Interviewer: What surface of the target does this binder cover?

Designer: A mostly helical face of a mobile element protein from Halomonadaceae. One stretch near the start of the chain offers a tryptophan and several other hydrophobic side chains, while another near the end mixes hydrophobic and charged ones. The complexes are computed, so both structures and binding outcomes are predictions, not measurements.

Interviewer: The target sequence is: MLPENWDAVQIFLRCSRQWRFAGMGGPTGLDVQAVISVISLYRLPPEQQLERLDQVQLIERGALSVMNEPRN

The starting minibinder, 92 residues long, is: SEVEDALRELARVAARRLGPSFERVVREFYERTGLDADPDDVSPDEIVRALGTRELREQFLAFFLLHFADEVEESAELRRAARRFLLAIQAQ

The predicted pose of the binder on its target:
């Protein structure tokens, strides 16, 4: 409960080192199966696993908006 | 250094645009990481001093995005400041 936001940060960082790319474009997102696999290591109840996934995907969404921000 | 300058700018922009919400997130970050930082001093200069390692900087950016993804998506100024910091972390 108290550490759940922190767990999501750690999960994101473990996955963030290898972004998926589509052709010649920038990153398109994390591999969701890799994220789920990392979450499974915490052996959480299903509701909490979904919560962690939602939190990681929120960070991912923010990170993608930042990485794909136009320069000009 | 560029990474310190980028972090200072992100903190300055976030303090202005997000106000007390940003201050609460910084205090929570200090608490969770156990940093030797004054919990009453969430100024950009103190944030730069406290976040002295690449790992802390990466953790802070991820924690910031967790709390403020919507605001970042809505504000070009926040996105640009966050991007500058992200790129600076990667260049370390």
């Amino acid at each position: 409960m108290l550490p759940e936001n922190w767990d999501a940060v750690q999960i994101f960082l473990r996955c963030s080192r290898q972004w998926r790319f589509a052709g010649m474009g920038g990153p398109t997102g994390l591999d969701v199966q890799a994220v789920i696999s990392v979450i499974s290591l915490y052996r959480l109840p299903p509701e909490q696993q979904l919560e962690r996934l939602d939190q990681v995907q929120l960070i991912e969404r923010g990170a993608l908006s930042v990485m794909n921000e136009p320069r000009n | 250094s560029e990474v310190e300058d980028a972090l200072r700018e992100l903190a300055r922009v976030a303090a202005r645009r997000l106000g007390p919400s940003f201050e609460r997130v910084v205090r929570e970050f200090y608490e969770r990481t156990g940093l030797d930082a004054d919990p009453d001093d969430v100024s950009p200069d103190e944030i730069v001093r406290a976040l002295g390692t690449r790992e802390l900087r990466e953790q802070f950016l991820a924690f910031f995005l967790l709390h403020f993804a919507d605001e970042v998506e809505e504000s070009a100024e926040l996105r640009r400041a966050a991007r500058r910091f992200l790129l600076a972390i990667q260049a370390q």

How do they meet?

Designer: Binder helix 2 rests on target Trp6. Helix 4 spans both stretches, and helix 5 covers the far end, around target Val66, Met67 and Glu69. Each mutant alters the best binder so far, the working design.

Interviewer: True or false: Arg32Val + Glu73Arg + Leu86Tyr would boost predicted affinity.

Designer: False; predicted affinity stays about level. On helix 2, Val32 keeps the contact with target Trp6. Arg73 on helix 4 replaces a salt bridge to target Arg61 with neighbouring positive charges, while Tyr86 on helix 5 reaches target Val66 as well as Met67. Gains and losses may cancel.

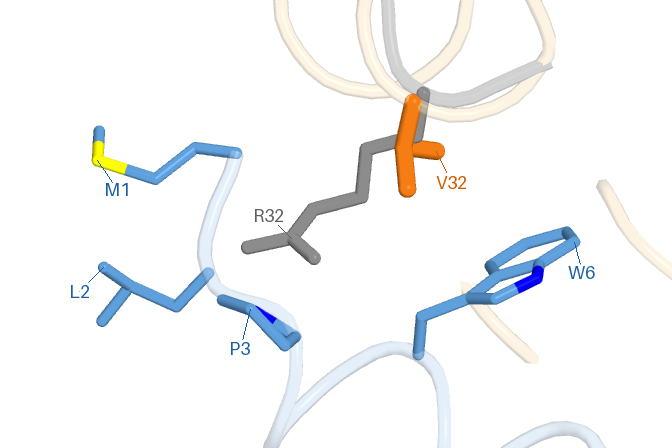
Arg32Val near target Met1, Leu2, Pro3 and Trp6, with the old side chain gray, the new one orange and target residues blue. Dashes in these pictures mark polar contacts in a single prediction; the text goes by what most predictions agree on, which may be fewer bonds.

Interviewer: So if I introduce Glu28Asp + Asp70Phe + Ala76Val, does binding go down?

Designer: No, it is predicted to hold steady. Position 70 on helix 4 trades its salt bridge to target Arg61 for aromatic packing against that residue and target Leu58, perhaps an even exchange. The other two sit at the margins.

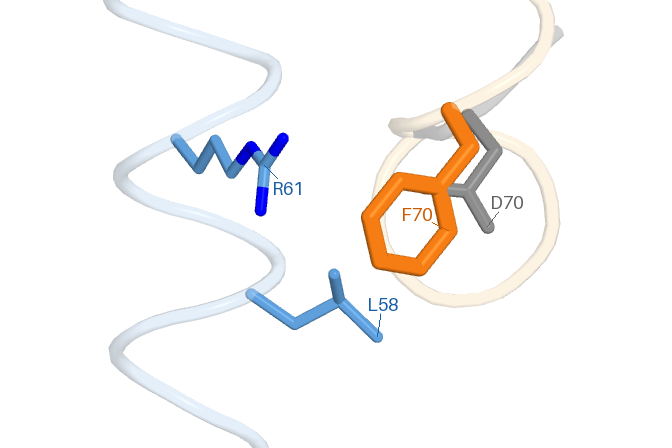
Asp70Phe beside target Leu58 and Arg61.

Interviewer: Is Arg17Val + Arg32Gln + Ala76Pro harmful or helpful?

Designer: Neither, according to the prediction. Position 17 on helix 1 makes no lasting contact, and 76 on helix 5 only grazes target Glu69. Gln32 still lies against target Trp6, so that contact seems not to need arginine.

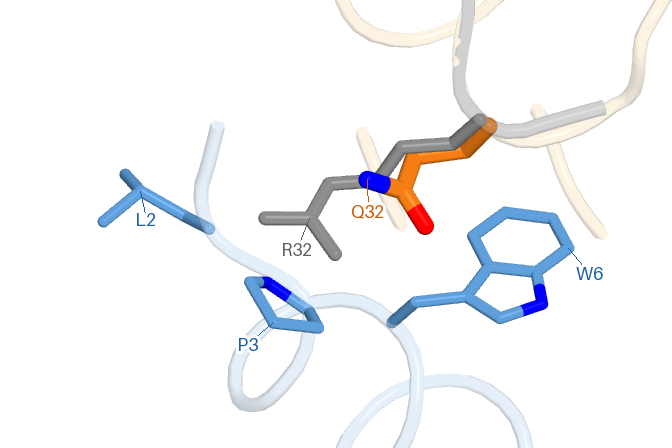
Arg32Gln near target Leu2, Pro3 and Trp6.

Interviewer: True or false: Phe29Leu + Glu58Ile + Ala82Lys would raise predicted affinity.

Designer: False; computed affinity falls steeply, and there is no reliable complex to inspect. Originally, Phe29 on helix 2 meets target Trp6 and Ala82 on helix 5 meets target Val66. Losing an aromatic ring could hurt, as could pushing a long, charged chain against valine.

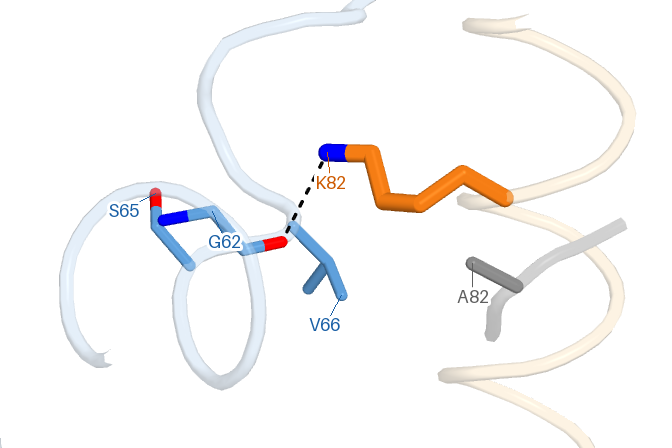
Ala82Lys with target Gly62, Ser65 and Val66.

Interviewer: If I introduce Glu58Asn + Leu65Gln + Ala82Ile, does binding go down?

Designer: Yes, predicted binding drops. Gln65 on helix 4 keeps leucine's contacts with target Gly62 and Ala63 and adds target Ile59, but a polar amide probably suits that nonpolar patch poorly. Ile82 still meets target Val66, while binder Arg80 and Arg83 stop packing against target Glu69.

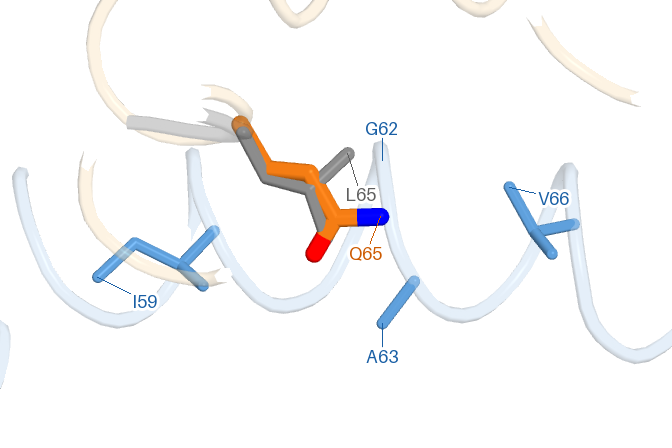
Leu65Gln among target Ile59, Gly62, Ala63 and Val66.

Interviewer: Is Leu66Ala + Glu73Asp harmful or helpful?

Designer: Harmful, the prediction suggests. Leu66 on helix 4 touches target Asn5, Gln55 and Ile59, linking both stretches, whereas alanine reaches only Ile59. Asp73 keeps the salt bridge to target Arg61, making lost packing the likelier cause.

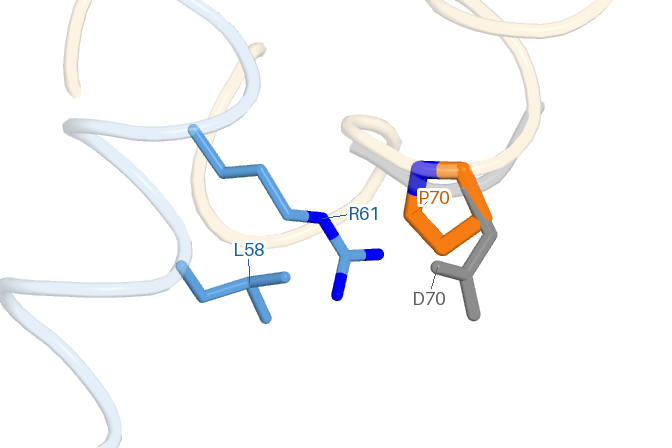
Leu66Ala with target Asn5, Val9, Gln55, Leu58 and Ile59.

Interviewer: True or false: Leu65Met + Leu66Val would strengthen modelled binding.

Designer: False; modelled binding weakens greatly. Val66 loses target Asn5 and Gln55, and Met65 gives up target Ala63 while gaining target Ile59 and Val66. Both replacements are hydrophobic, so shape and reach seem to matter too.

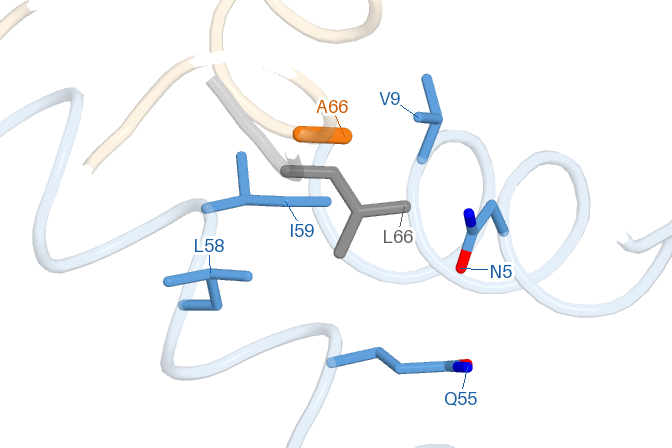
Leu66Val and Leu65Met near target Asn5, Gln55, Ile59, Gly62 and Ala63.

Interviewer: With Gln59Leu + Ala76Asn + Arg80Lys, does binding go down?

Designer: Yes, it is predicted to drop sharply. Leu59 on helix 4 keeps glutamine's contacts with target Trp6 and Leu13, while Asn76 and Lys80 on helix 5 draw away from target Glu69. Those modest changes don't explain so large a loss.

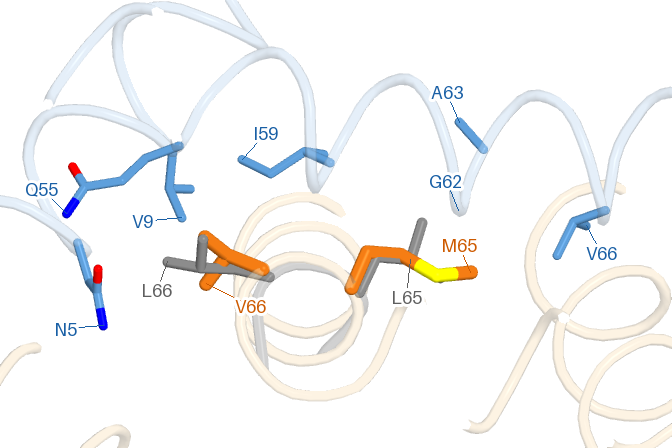
Gln59Leu beside target Trp6, Val9, Gln10 and Leu13.

Interviewer: Is Arg32Ala + Glu55Arg + Leu87Arg harmful or helpful?

Designer: Helpful, by prediction, and this mutant becomes the working design. Ala32 fits against target Pro3 as well as Trp6. On helix 4, Arg55 hydrogen-bonds to target Gln10, where the shorter glutamate has no lasting contact. Arg87 on helix 5 stays off the interface. Either new contact could contribute.

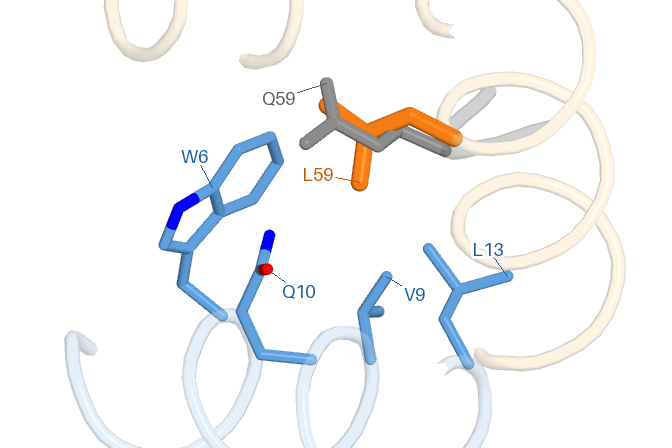
Arg32Ala near target Leu2, Pro3 and Trp6.

Interviewer: True or false: Ala32Ser + Glu73Asn would boost predicted affinity.

Designer: False; expected affinity goes far down. Ser32 loses target Pro3, and Asn73 loses the salt bridge to target Arg61. The earlier Arg73 mutant tolerates losing that bridge, so it is probably not the whole explanation.

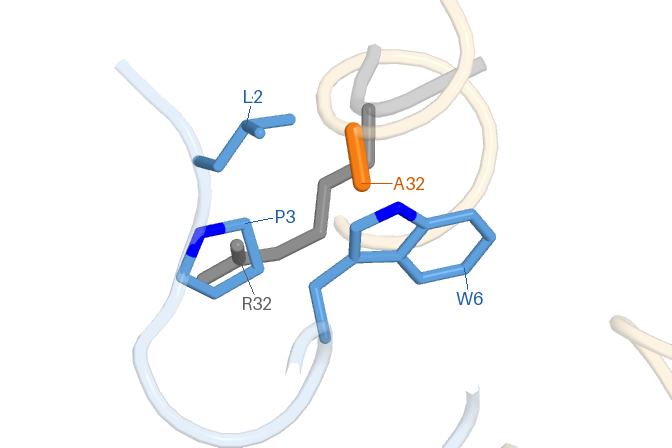
Ala32Ser near target Leu2, Pro3 and Trp6.

Interviewer: So if I introduce Leu66Lys + Asp70Gly + Glu73Trp, does binding go down?

Designer: Yes, predicted binding drops severely, leaving the binder's placement uncertain. Lysine brings charge into leucine's largely hydrophobic site, both acidic partners of target Arg61 disappear, and glycine may loosen helix 4. Any of these could be responsible.

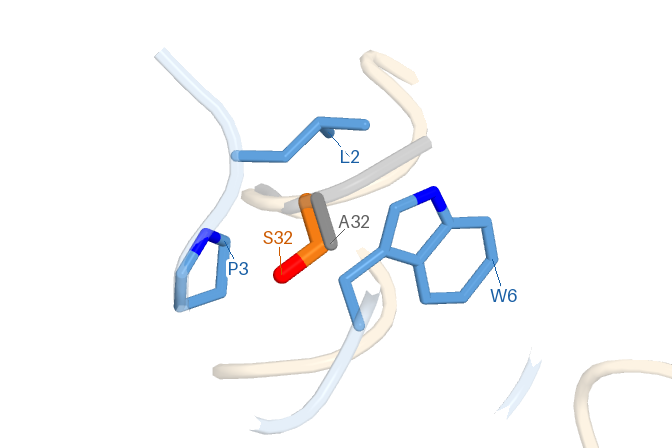
Leu66Lys with target Asn5, Val9, Gln55, Leu58 and Ile59.

Interviewer: Is Ala62Asp + Arg79Leu + Ala82Met harmful or helpful?

Designer: Very harmful in the prediction, with no trustworthy arrangement of the pair. Ala62 on helix 4 nestles against target Val9, Phe12 and Leu13, where burying a charge is probably costly. On helix 5, Leu79 cannot keep arginine's salt bridge to target Glu69, and Met82 may crowd target Val66.

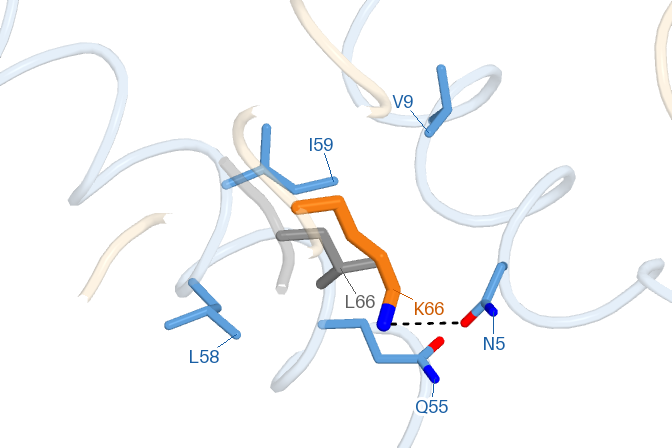
Ala62Asp among target Val9, Phe12, Leu13, Arg20 and Ile59.

Interviewer: True or false: Phe29Met + Phe63Gln would raise predicted affinity.

Designer: False; computed affinity is much lower. Met29 still meets target Trp6, and Gln63 on helix 4 still meets target Trp6 and Val9. The partners alone don't explain it, though aromatic rings may fit around tryptophan better than flexible chains do.

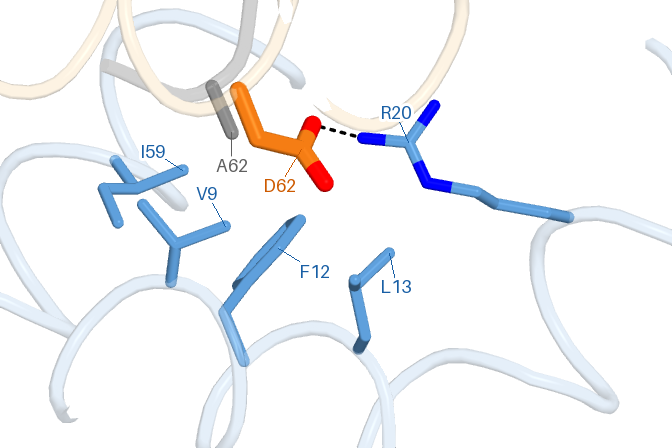
Phe63Gln and Phe29Met near target Pro3, Asn5, Trp6 and Val9.

Interviewer: If I introduce Leu66Val + Leu86Trp, does binding go down?

Designer: Yes, modelled binding drops. Binder Val66 keeps target Asn5 and Ile59 but loses target Gln55 and Leu58, which leucine reaches in this working design. Trp86 stays on target Met67. Again, the shorter side chain at 66 is a plausible cause.

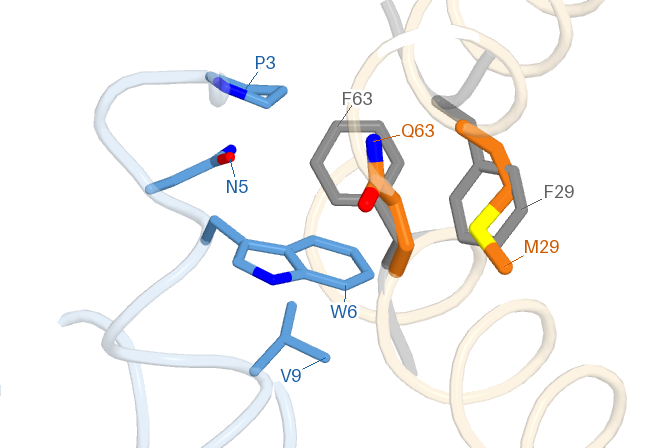
Leu66Val with target Asn5, Val9, Gln55, Leu58 and Ile59.

Interviewer: Is Gln59Tyr + Arg79Lys + Leu86Arg harmful or helpful?

Designer: Strongly harmful, as predicted. Tyr59 keeps target Trp6 and Leu13, but Lys79 loses the salt bridge to target Glu69 despite its positive charge. Arg86 brings charge to hydrophobic target Val66 and Met67, and binder Arg55 loses its bond to target Gln10. The blame may be shared.

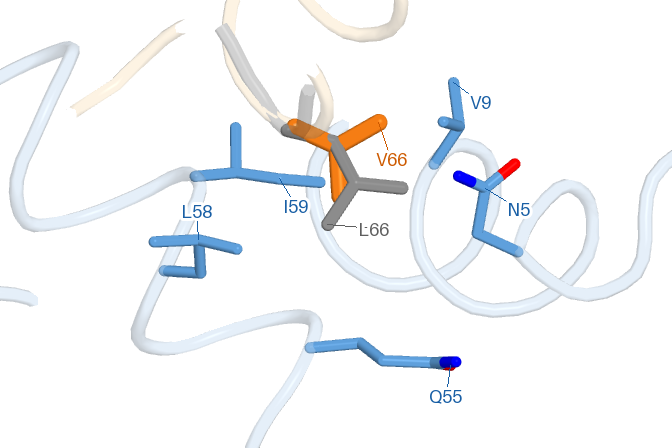
Gln59Tyr beside target Trp6, Val9, Gln10 and Leu13.

Interviewer: True or false: Glu28Asp + Glu46Gln + Glu58Gln would boost predicted affinity.

Designer: True, predicted affinity goes up, and all three mutations join the working design. Asp28 on helix 2 brushes target Leu2, Gln46 on helix 3 has no lasting contact, and Gln58 on helix 4 grazes target Leu13 as glutamate does. The contacts offer little explanation; reduced negative charge might contribute.

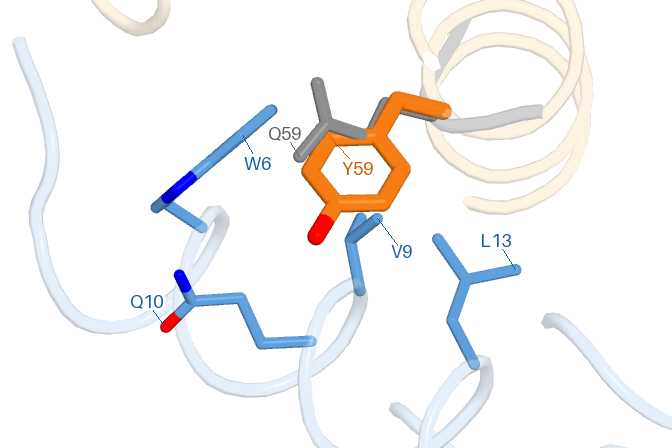
Glu58Gln near target Leu13.

Interviewer: With Ala62Val + Arg80Lys, does binding go down?

Designer: Yes, it is expected to drop. Val62 touches target Leu13 and Ile59 in addition to Val9 and Phe12, but extra contacts in a tight space can mean crowding. Lys80 also loosens the contact with target Glu69, so either mutation could matter.

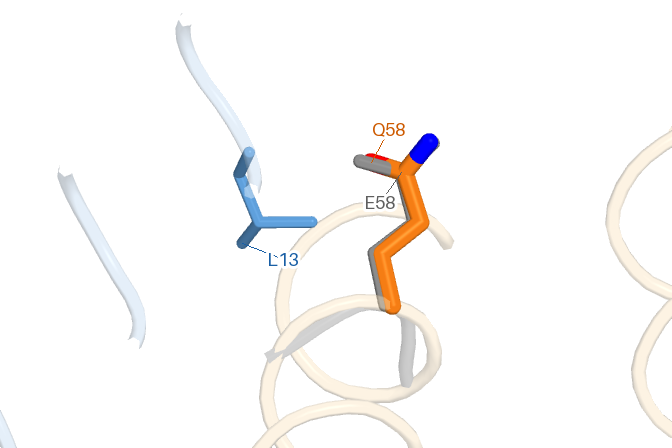
Ala62Val among target Val9, Phe12, Leu13 and Ile59.

Interviewer: Is Asp70Pro + Ala76Arg harmful or helpful?

Designer: Helpful, according to the prediction, and both are carried forward. Pro70 gives up the salt bridge and only skims target Leu58 and Arg61. Arg76 hardly meets target Glu69, although their opposite charges may attract. The contacts leave this gain unexplained.

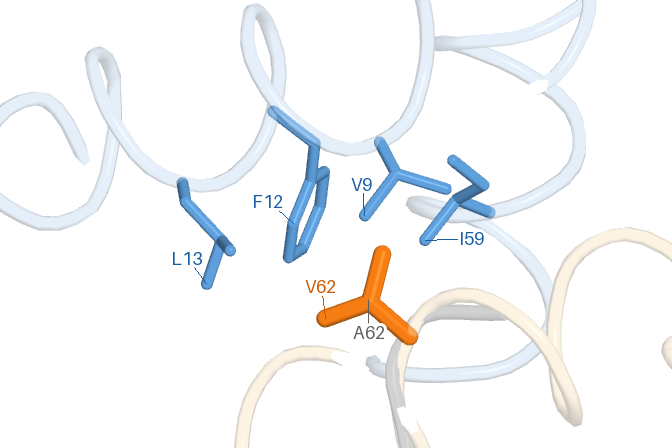
Asp70Pro beside target Leu58 and Arg61.

Interviewer: One mutant belongs earlier, just before Leu66Ala + Glu73Asp. True or false: Pro20Arg + Leu56Ala + Asp70Pro would boost the starting design's predicted affinity.

Designer: False; predicted affinity stays about level. Positions 20 on helix 2 and 56 on helix 4 make no lasting contact, and Pro70 loses the salt bridge to target Arg61, which seems dispensable.

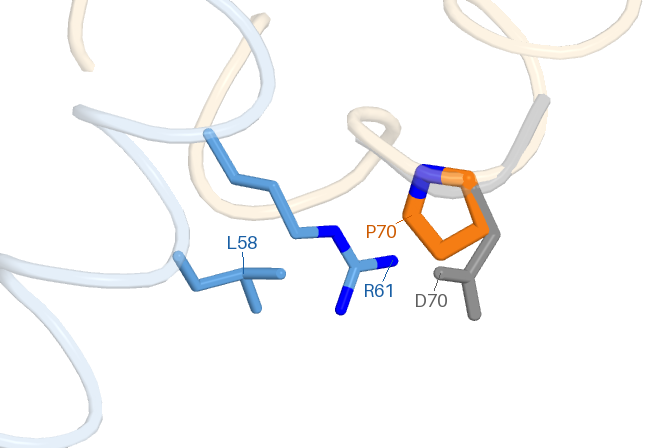
Asp70Pro near target Leu58 and Arg61.

Interviewer: Which design is best overall?

Designer: The one carrying Glu28Asp + Arg32Ala + Glu46Gln + Glu55Arg + Glu58Gln + Asp70Pro + Ala76Arg + Leu87Arg. It is predicted to bind far better than the start, with a confidently modelled interface.

Its sequence is: SEVEDALRELARVAARRLGPSFERVVRDFYEATGLDADPDDVSPDQIVRALGTRRLRQQFLAFFLLHFAPEVEESRELRRAARRFLRAIQAQ

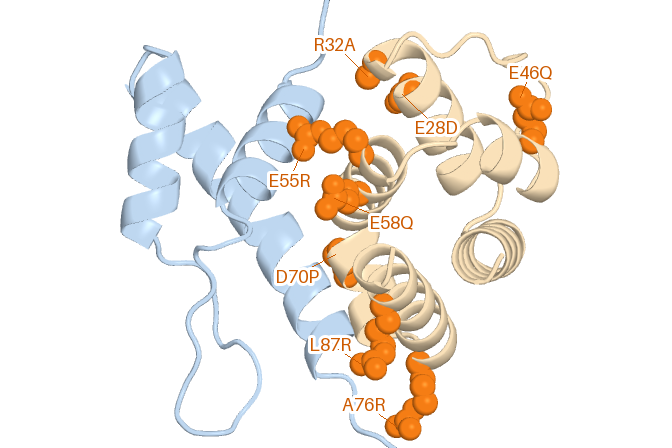
The final complex, with the target pale blue, the binder pale orange and side chains that differ from the start as orange spheres.

Interviewer: What does this target want from a binder?

Designer: The mutations come in groups, so individual preferences are inferences. The predictions favor aromatic Phe29 and Phe63 around target Trp6 and Val9, with Gln59 alongside. They favor small Ala62 against target Val9 and Phe12, small Ala82 against target Val66, and leucines at binder positions 65 and 66 across the middle. Around that core, the favored design has Ala32 on target Trp6, Arg55 bonded to target Gln10, Glu73 paired with target Arg61 and Arg79 paired with target Glu69. Binder positions 70 and 76 allow more variety. The predictions argue against shortening Leu66, replacing those aromatic rings, enlarging Ala62 or Ala82, and putting polar or charged side chains into the hydrophobic core.